# An antibody Fv against a diatom LYR protein

The starting design is an antibody Fv that rests loops from both chains on a mostly helical surface of its target, a Complex 1 LYR protein domain-containing protein from Bacillariophyta. All structures and binding outcomes here are computed, not measured.

Target: MVVPATRAKALSLYRQLLRGAEKMPTPNRRKFVVKKTRTEFRSNKSLTDPDEIQFCIRLADTNLDTVMIQAEHLTRLMKDPTYHADI

Starting design: VH: EVQLVESGGGLVKPGGSLRLSCAASGFTFSYQLMHWVRQTPEKRLEWVATILSSGSKTYFPDSVKGRFTISRDNAKNSLYLQMNSLRAEDTAVYYCARDTLEISGFVYLIMDVWGQGTTVTVSS VL: DIVMTQTPLSLSVTPGQPASISCKSSQRLYNYFSGTVLNWYLQKPGQSPQLLIYYVSNRASGVPDRFSGSGSGTDFTLKISRVEAEDVGVYYCMQTMQFPYTFGGGTKVEIK

Computed backbone of the complex, before any changes:
Amino acid sequence: MVVPATRAKALSLYRQLLRGAEKMPTPNRRKFVVKKTRTEFRSNKSLTDPDEIQFCIRLADTNLDTVMIQAEHLTRLMKDPTYHADI
Amino acid sequence: EVQLVESGGGLVKPGGSLRLSCAASGFTFSYQLMHWVRQTPEKRLEWVATILSSGSKTYFPDSVKGRFTISRDNAKNSLYLQMNSLRAEDTAVYYCARDTLEISGFVYLIMDVWGQGTTVTVSS
Amino acid sequence: DIVMTQTPLSLSVTPGQPASISCKSSQRLYNYFSGTVLNWYLQKPGQSPQLLIYYVSNRASGVPDRFSGSGSGTDFTLKISRVEAEDVGVYYCMQTMQFPYTFGGGTKVEIK
Repeated sequence: MVVPATRAKALSLYRQLLRGAEKMPTPNRRKFVVKKTRTEFRSNKSLTDPDEIQFCIRLADTNLDTVMIQAEHLTRLMKDPTYHADI
Repeated sequence: EVQLVESGGGLVKPGGSLRLSCAASGFTFSYQLMHWVRQTPEKRLEWVATILSSGSKTYFPDSVKGRFTISRDNAKNSLYLQMNSLRAEDTAVYYCARDTLEISGFVYLIMDVWGQGTTVTVSS
Repeated sequence: DIVMTQTPLSLSVTPGQPASISCKSSQRLYNYFSGTVLNWYLQKPGQSPQLLIYYVSNRASGVPDRFSGSGSGTDFTLKISRVEAEDVGVYYCMQTMQFPYTFGGGTKVEIK
């Protein structure tokens, strides 16, 4: 059973991850982030161990940072006409 | 050749301030996340700061948050660490480090090039 | 904060013999998108740290294949199949799963 404050934080992180996916500059990366986010939150929905739940909350928060960092990087690189790397 | 050169270290009294610089060459500085990492006299490595390639966000551990500021000037290929309210435990060799940019697999926060370091000593 | 614990603190090795360094994290190291974010650095005497292994088992450019990394969850290992004189120095593991990023305390490797 997830306590109310923990559930609210999980839902907030879920929404932030989906919003972060929308910032990805390509459809493939948007779909990948959405798919992984849904899969991870669905697989954690039934957790009852408080330590496992806290780990999953921290993991979601960390992965939000990863998404936001990469979205900013890729968006900036794709706007640079001298950049030639495949994305 | 890829090169990072730190400068600005020295002796400072507790409560003082110091500004470190890191000059980058041999790569496109404006594409890379940059870090500061310090090494204490006991040879422990401590992450100190990270700045995104645009400078739009910065990250710090609680031990330096509110006292240190990281910044960059992409036009000058330069990274900075402003250190205020210095304490004895801030005594260390300070390295700047380049994060590797790998975009195919979400590979981040791998410090693939380090400078030579600049020494900061905080003592009475 | 994630605590990274390295053992042993020091290791004295006969040239040509294997060496093994353990790194244990206080939490599982896992990232949805990137996998396990555990890196190894080597600091040779008088030098800056240099990247050796990234994401558990990937050798950085120019790193000899006698270096290998393995592990999962909280338990990670760096192995040197045959120690050479140039391998002396301090080895550090590092997690970049979450802020604050943290290093292990280091393992000094030296030649008998």

Numbering is sequential along each chain. Light-chain CDR-L1 lies against target residues including Glu40, Leu59 and Asn63. Heavy-chain CDR-H3 reaches a hydrophobic patch around target Phe32, while CDR-H1 and CDR-H2 follow the target from Ile69 to Asp80.

## The heavy-chain loops and CDR-L1

Does threonine in place of heavy-chain Ser30, with phenylalanine in place of heavy-chain Leu52, damage binding? It does; predicted binding suffers. Ser30's backbone hydrogen-bonds to target Arg76, and Leu52 rests on target Ile69. The variant cannot be placed reliably. The larger ring may crowd the helix, but neither mutation is tested alone.

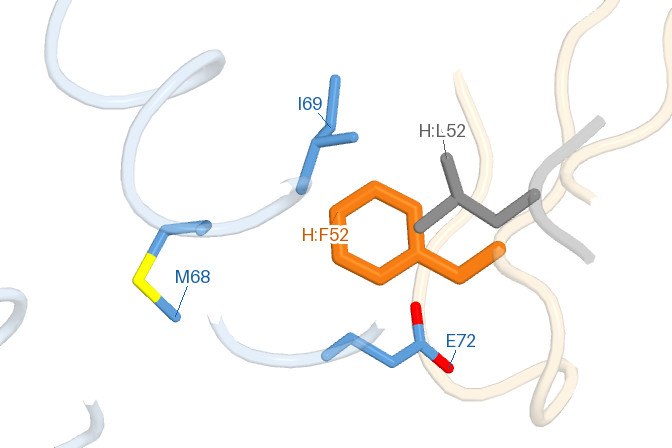
Phenylalanine in place of heavy-chain Leu52 near target Met68, Ile69 and Glu72, with the old side chain gray, the new one orange and target residues blue. In every panel, a dashed line is a polar contact in that particular model; a bond that most other predictions lack is treated as absent in the text.

What does phenylalanine in place of heavy-chain Ser56 do to binding? It leaves predicted binding about unchanged. This CDR-H2 position trades a hydrogen bond to target Glu72 for a glancing contact with Asp65. The pose shifts, and new light-chain contacts may compensate. The starting design remains the running best.

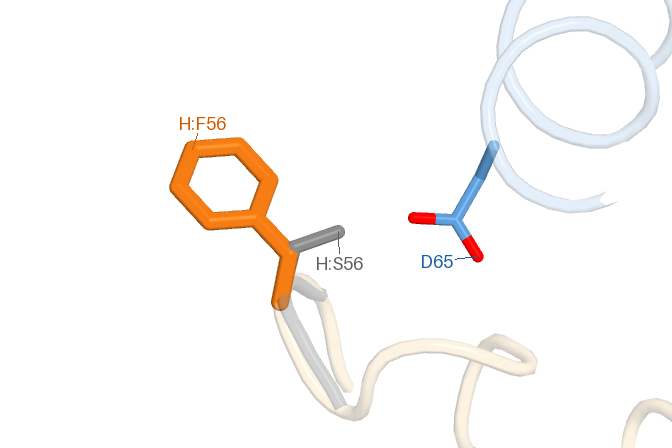
Phenylalanine in place of heavy-chain Ser56 near target Asp65, with the old binder laid onto the new pose.

With phenylalanine in place of light-chain Tyr30, would this become a poorer binder? Yes, it is predicted to be poorer. Tyr30 leans on target Leu59 and hydrogen-bonds to Glu40. The variant's pose is uncertain, but keeping the ring without its hydroxyl may leave a nonpolar group unfavorably close to that acid.

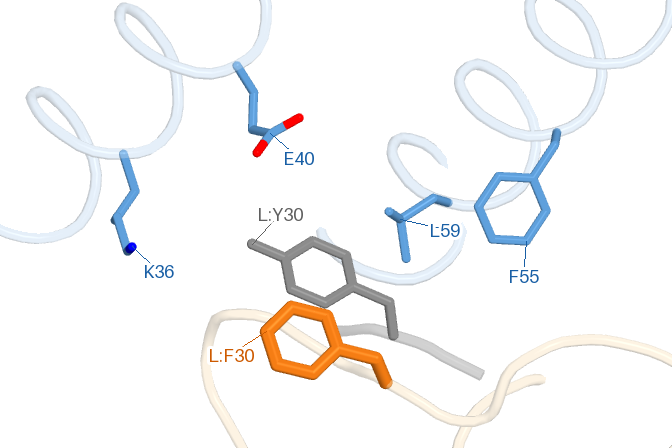
Phenylalanine in place of light-chain Tyr30 near target Lys36, Glu40, Phe55 and Leu59.

True or false: asparagine in place of heavy-chain Tyr31 would favor binding? False; modelled binding is about the same, and tyrosine stays. The smaller amide keeps the contact with target Leu77 and the hydrogen bond to Asp80, suggesting that the ring is dispensable in this setting.

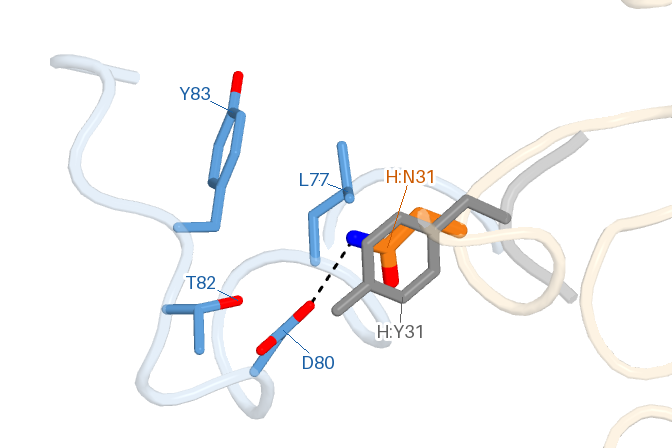
Asparagine in place of heavy-chain Tyr31 near target Leu77, Asp80, Thr82 and Tyr83.

Can a variant with glycine in place of heavy-chain Phe106 out-bind the running best? No, it is predicted to fall short. The CDR-H3 ring nestles among target Met24, Phe32, Val33 and Gln70. No dependable pose emerges with glycine, which presumably leaves this largely hydrophobic patch uncovered.

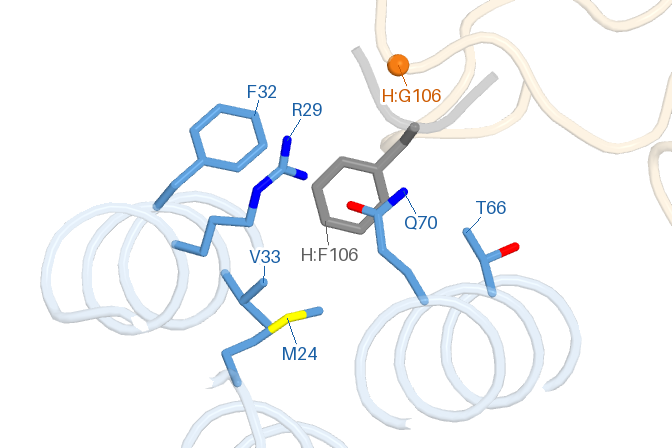
Glycine in place of heavy-chain Phe106, laid onto the earlier pose near target Met24, Phe32, Val33 and Gln70.

Does histidine in place of heavy-chain Leu33 damage binding? It doesn't; predicted binding improves, and the mutation is carried forward. Leucine contacts target Ile69 and His73, whereas histidine keeps only His73. Heavy-chain Tyr31 gains a backbone hydrogen bond to that same residue, and heavy-chain Tyr108 meets target Thr66. The polar ring may help seat the surrounding loops.

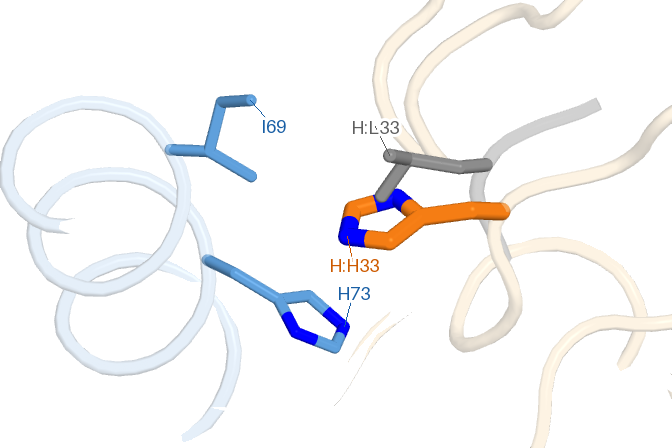
Histidine in place of heavy-chain Leu33 near target Ile69 and His73.

What does phenylalanine in place of heavy-chain Leu109 do to binding? It enhances predicted binding and joins the running best. The CDR-H3 leucine has no lasting target contact, and phenylalanine only grazes target Ile69, while heavy-chain Ser56 loses its hydrogen bond to target Glu72. These contacts do not explain the gain.

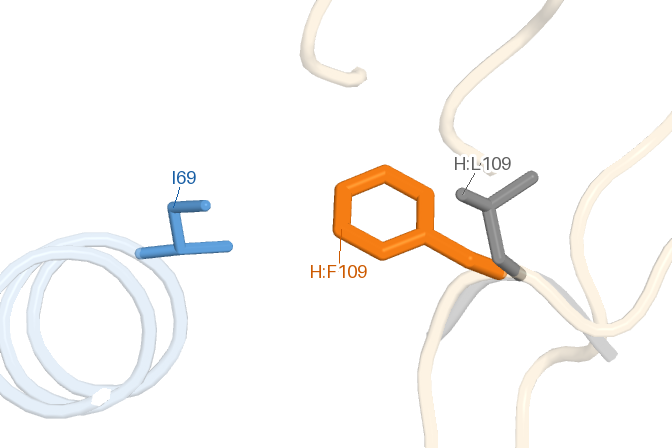
Phenylalanine in place of heavy-chain Leu109 near target Ile69.

## CDR-L1 around target Asn63

With isoleucine in place of light-chain Asn31, would this become a poorer binder? No, it is predicted to be about as good, and asparagine stays. A hydrogen bond to target Asn63 gives way to packing against Thr62. The backbone of light-chain Phe33 now bonds to target Asn63, perhaps offsetting the loss.

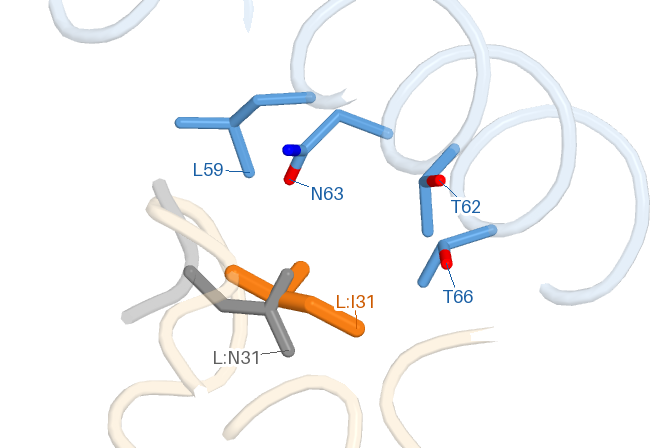
Isoleucine in place of light-chain Asn31 near target Leu59, Thr62, Asn63 and Thr66.

True or false: aspartate in place of light-chain Tyr30, with methionine in place of light-chain Phe33, would favor binding? True, by prediction, and both are carried forward. Aspartate gives up tyrosine's contacts with target Glu40 and only brushes Leu59. Methionine keeps target Val33, Lys36 and Asn63 but releases Phe32 and Val67. Elsewhere, heavy-chain Ser56 and Tyr108 gain hydrogen bonds to target Glu72 and Gln70, respectively. A less bulky loop may let the Fv settle better, though neither mutation can be credited alone.

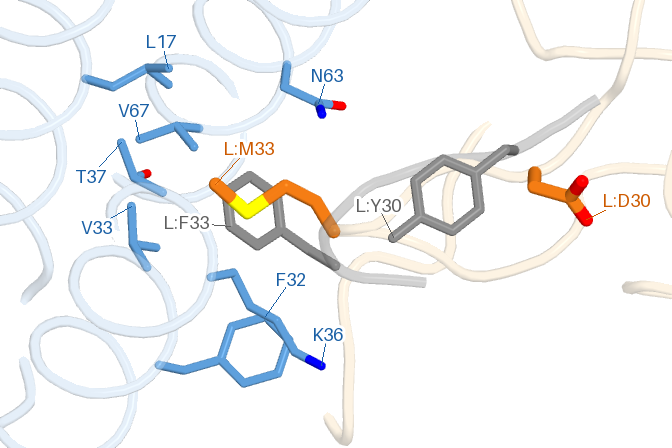
Methionine in place of light-chain Phe33 and aspartate in place of light-chain Tyr30, with target Phe32, Val33, Lys36, Asn63 and Val67.

## CDR-H1, CDR-H2 and CDR-L3

Can a variant with glycine in place of heavy-chain His33 and asparagine in place of heavy-chain Tyr59 out-bind the running best? No, it is predicted to fall far short. Glycine loses the contact with target His73. Asparagine preserves a hydrogen bond to target Asp65, but not tyrosine's packing against Asp65 and Ile69. The missing rings probably matter, though their shares are unknown.

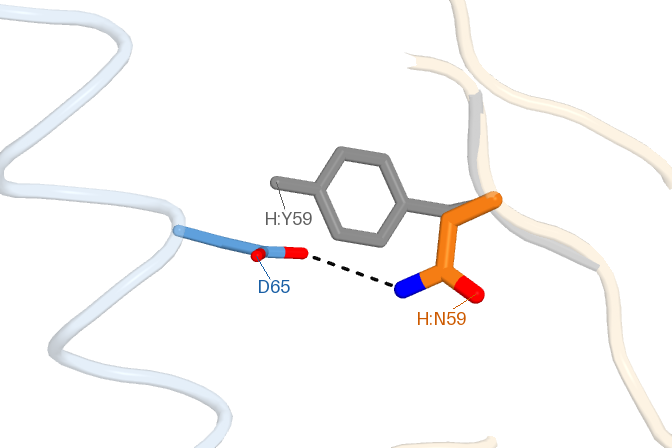
Asparagine in place of heavy-chain Tyr59 near target Asp65, with the old binder laid onto the new pose.

Does aspartate in place of light-chain Met97 damage binding? It does; predicted binding suffers greatly. This CDR-L3 methionine lies against target Phe55 and Leu59. The variant's placement is unresolved, but burying a short, charged side chain against those hydrophobic residues is likely to be costly.

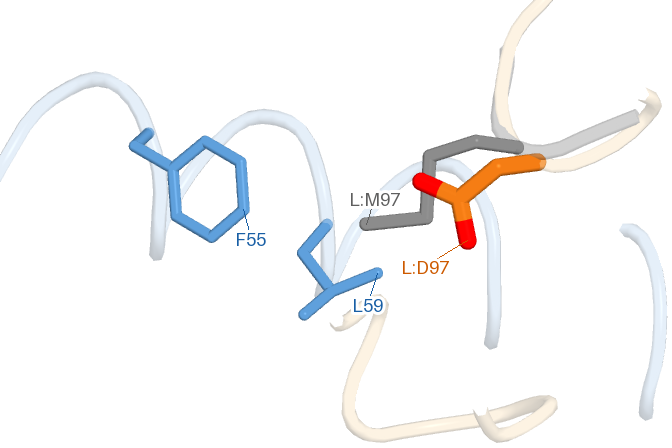
Aspartate in place of light-chain Met97, laid onto the earlier pose near target Phe55 and Leu59.

What does arginine in place of heavy-chain Ser53 do to binding? It severely impairs predicted binding. Serine hydrogen-bonds to target Arg76. Arginine forms a salt bridge with target Glu72 but brings its positive charge against Arg76, and heavy-chain Ser30 and Tyr31 lose backbone hydrogen bonds. Repulsion and crowding plausibly outweigh the new bridge.

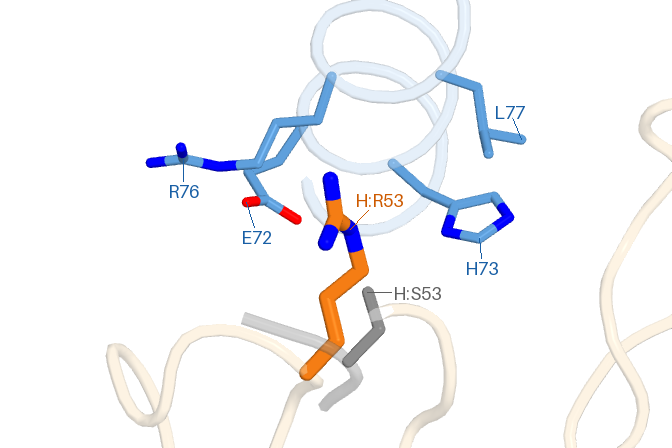
Arginine in place of heavy-chain Ser53 near target Glu72, His73, Arg76 and Leu77.

## CDR-L1, CDR-H2 and CDR-H3

With methionine in place of light-chain Asn31, would this become a poorer binder? Yes, it is predicted to be poorer. Methionine touches target Leu59, Thr62 and Asn63 but lacks asparagine's hydrogen bond to Asn63. Isoleucine also lacks it and ties in an earlier background, so the cause may lie elsewhere: here heavy-chain Tyr59 and Tyr108 lose hydrogen bonds too.

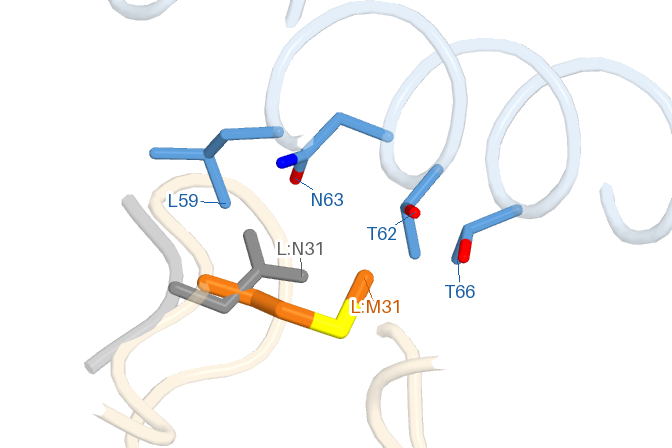
Methionine in place of light-chain Asn31 near target Leu59, Thr62, Asn63 and Thr66.

True or false: leucine in place of heavy-chain Ser56, with lysine in place of light-chain Arg28, would favor binding? False; it strongly disfavors predicted binding. Ser56 hydrogen-bonds to target Glu72, while Arg28 forms a salt bridge with target Glu52 and rests on Phe55. Neither replacement holds a steady contact. Lysine keeps the charge but lacks arginine's reach and flat tip, which may matter, although the two effects cannot be separated.

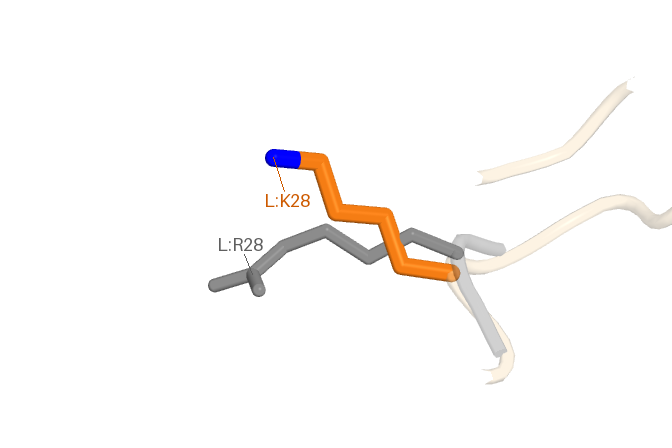
Lysine in place of light-chain Arg28, with the old binder laid onto the new pose and no target residue close enough to draw.

Can a variant with arginine in place of heavy-chain Phe106 and leucine in place of light-chain Tyr32 out-bind the running best? No, its computed binding falls far short. Arginine abandons the hydrophobic patch and merely skims target Gln70. Leucine keeps target Glu40 but loses Lys36, Leu59 and Asn63, including the hydrogen bond to Asn63. The loss of either ring could be responsible.

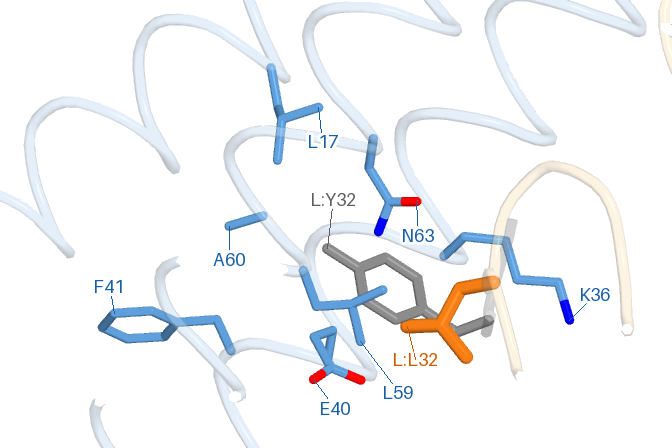
Leucine in place of light-chain Tyr32 near target Lys36, Glu40, Leu59 and Asn63.

Does arginine in place of heavy-chain Ser56 damage binding? It does; predicted binding drops sharply. Serine hydrogen-bonds to target Glu72, yet arginine gives no trustworthy pose despite its complementary charge. Since phenylalanine is tolerated here in the starting design, neither bulk nor the lost bond clearly explains the result.

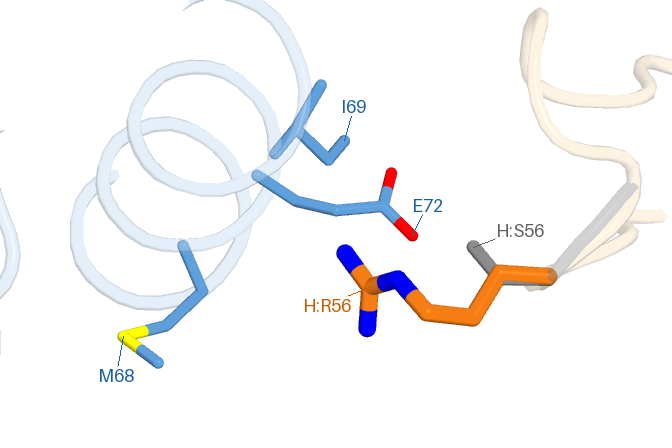
Arginine in place of heavy-chain Ser56, laid onto the earlier pose near target Met68, Ile69 and Glu72.

## The whole interface

The overall best design has histidine in place of heavy-chain Leu33, phenylalanine in place of heavy-chain Leu109, aspartate in place of light-chain Tyr30 and methionine in place of light-chain Phe33. It is predicted to bind far better than the starting design, with a confidently modelled interface.

Final design: VH: EVQLVESGGGLVKPGGSLRLSCAASGFTFSYQHMHWVRQTPEKRLEWVATILSSGSKTYFPDSVKGRFTISRDNAKNSLYLQMNSLRAEDTAVYYCARDTLEISGFVYFIMDVWGQGTTVTVSS VL: DIVMTQTPLSLSVTPGQPASISCKSSQRLDNYMSGTVLNWYLQKPGQSPQLLIYYVSNRASGVPDRFSGSGSGTDFTLKISRVEAEDVGVYYCMQTMQFPYTFGGGTKVEIK

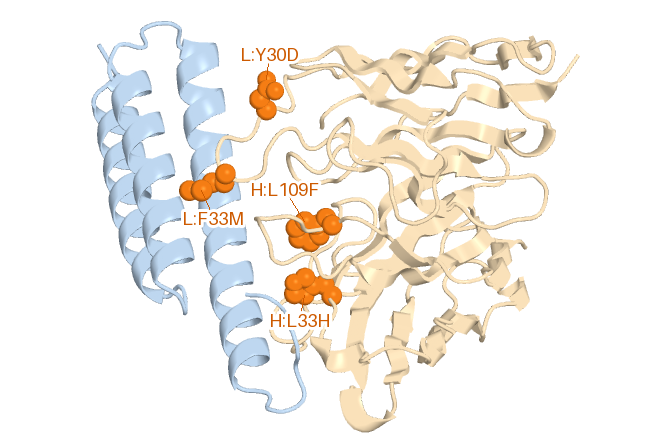
The whole final complex, with the target pale blue, the binder pale orange and side chains that differ from the start as orange spheres.

The predictions favor hydrophobic side chains on the target's hydrophobic patches: heavy-chain Phe106 against Met24, Phe32 and Val33, and light-chain Met97 against Phe55 and Leu59. They prefer histidine at heavy-chain position 33, beside target His73, and phenylalanine at heavy-chain position 109. Paired mutations give less direct support for keeping the rings of heavy-chain Tyr59 and light-chain Tyr32, the salt bridge of light-chain Arg28, and light-chain Asp30 together with Met33.

At the polar contacts, the predictions favor small hydrogen-bonding residues: heavy-chain Ser53 and Ser56 by target Arg76 and Glu72, and light-chain Asn31 by target Asn63. They disfavor arginine at either serine, phenylalanine at light-chain position 30, methionine at light-chain position 31, and mutations that uncover the hydrophobic patches or place a charge against them.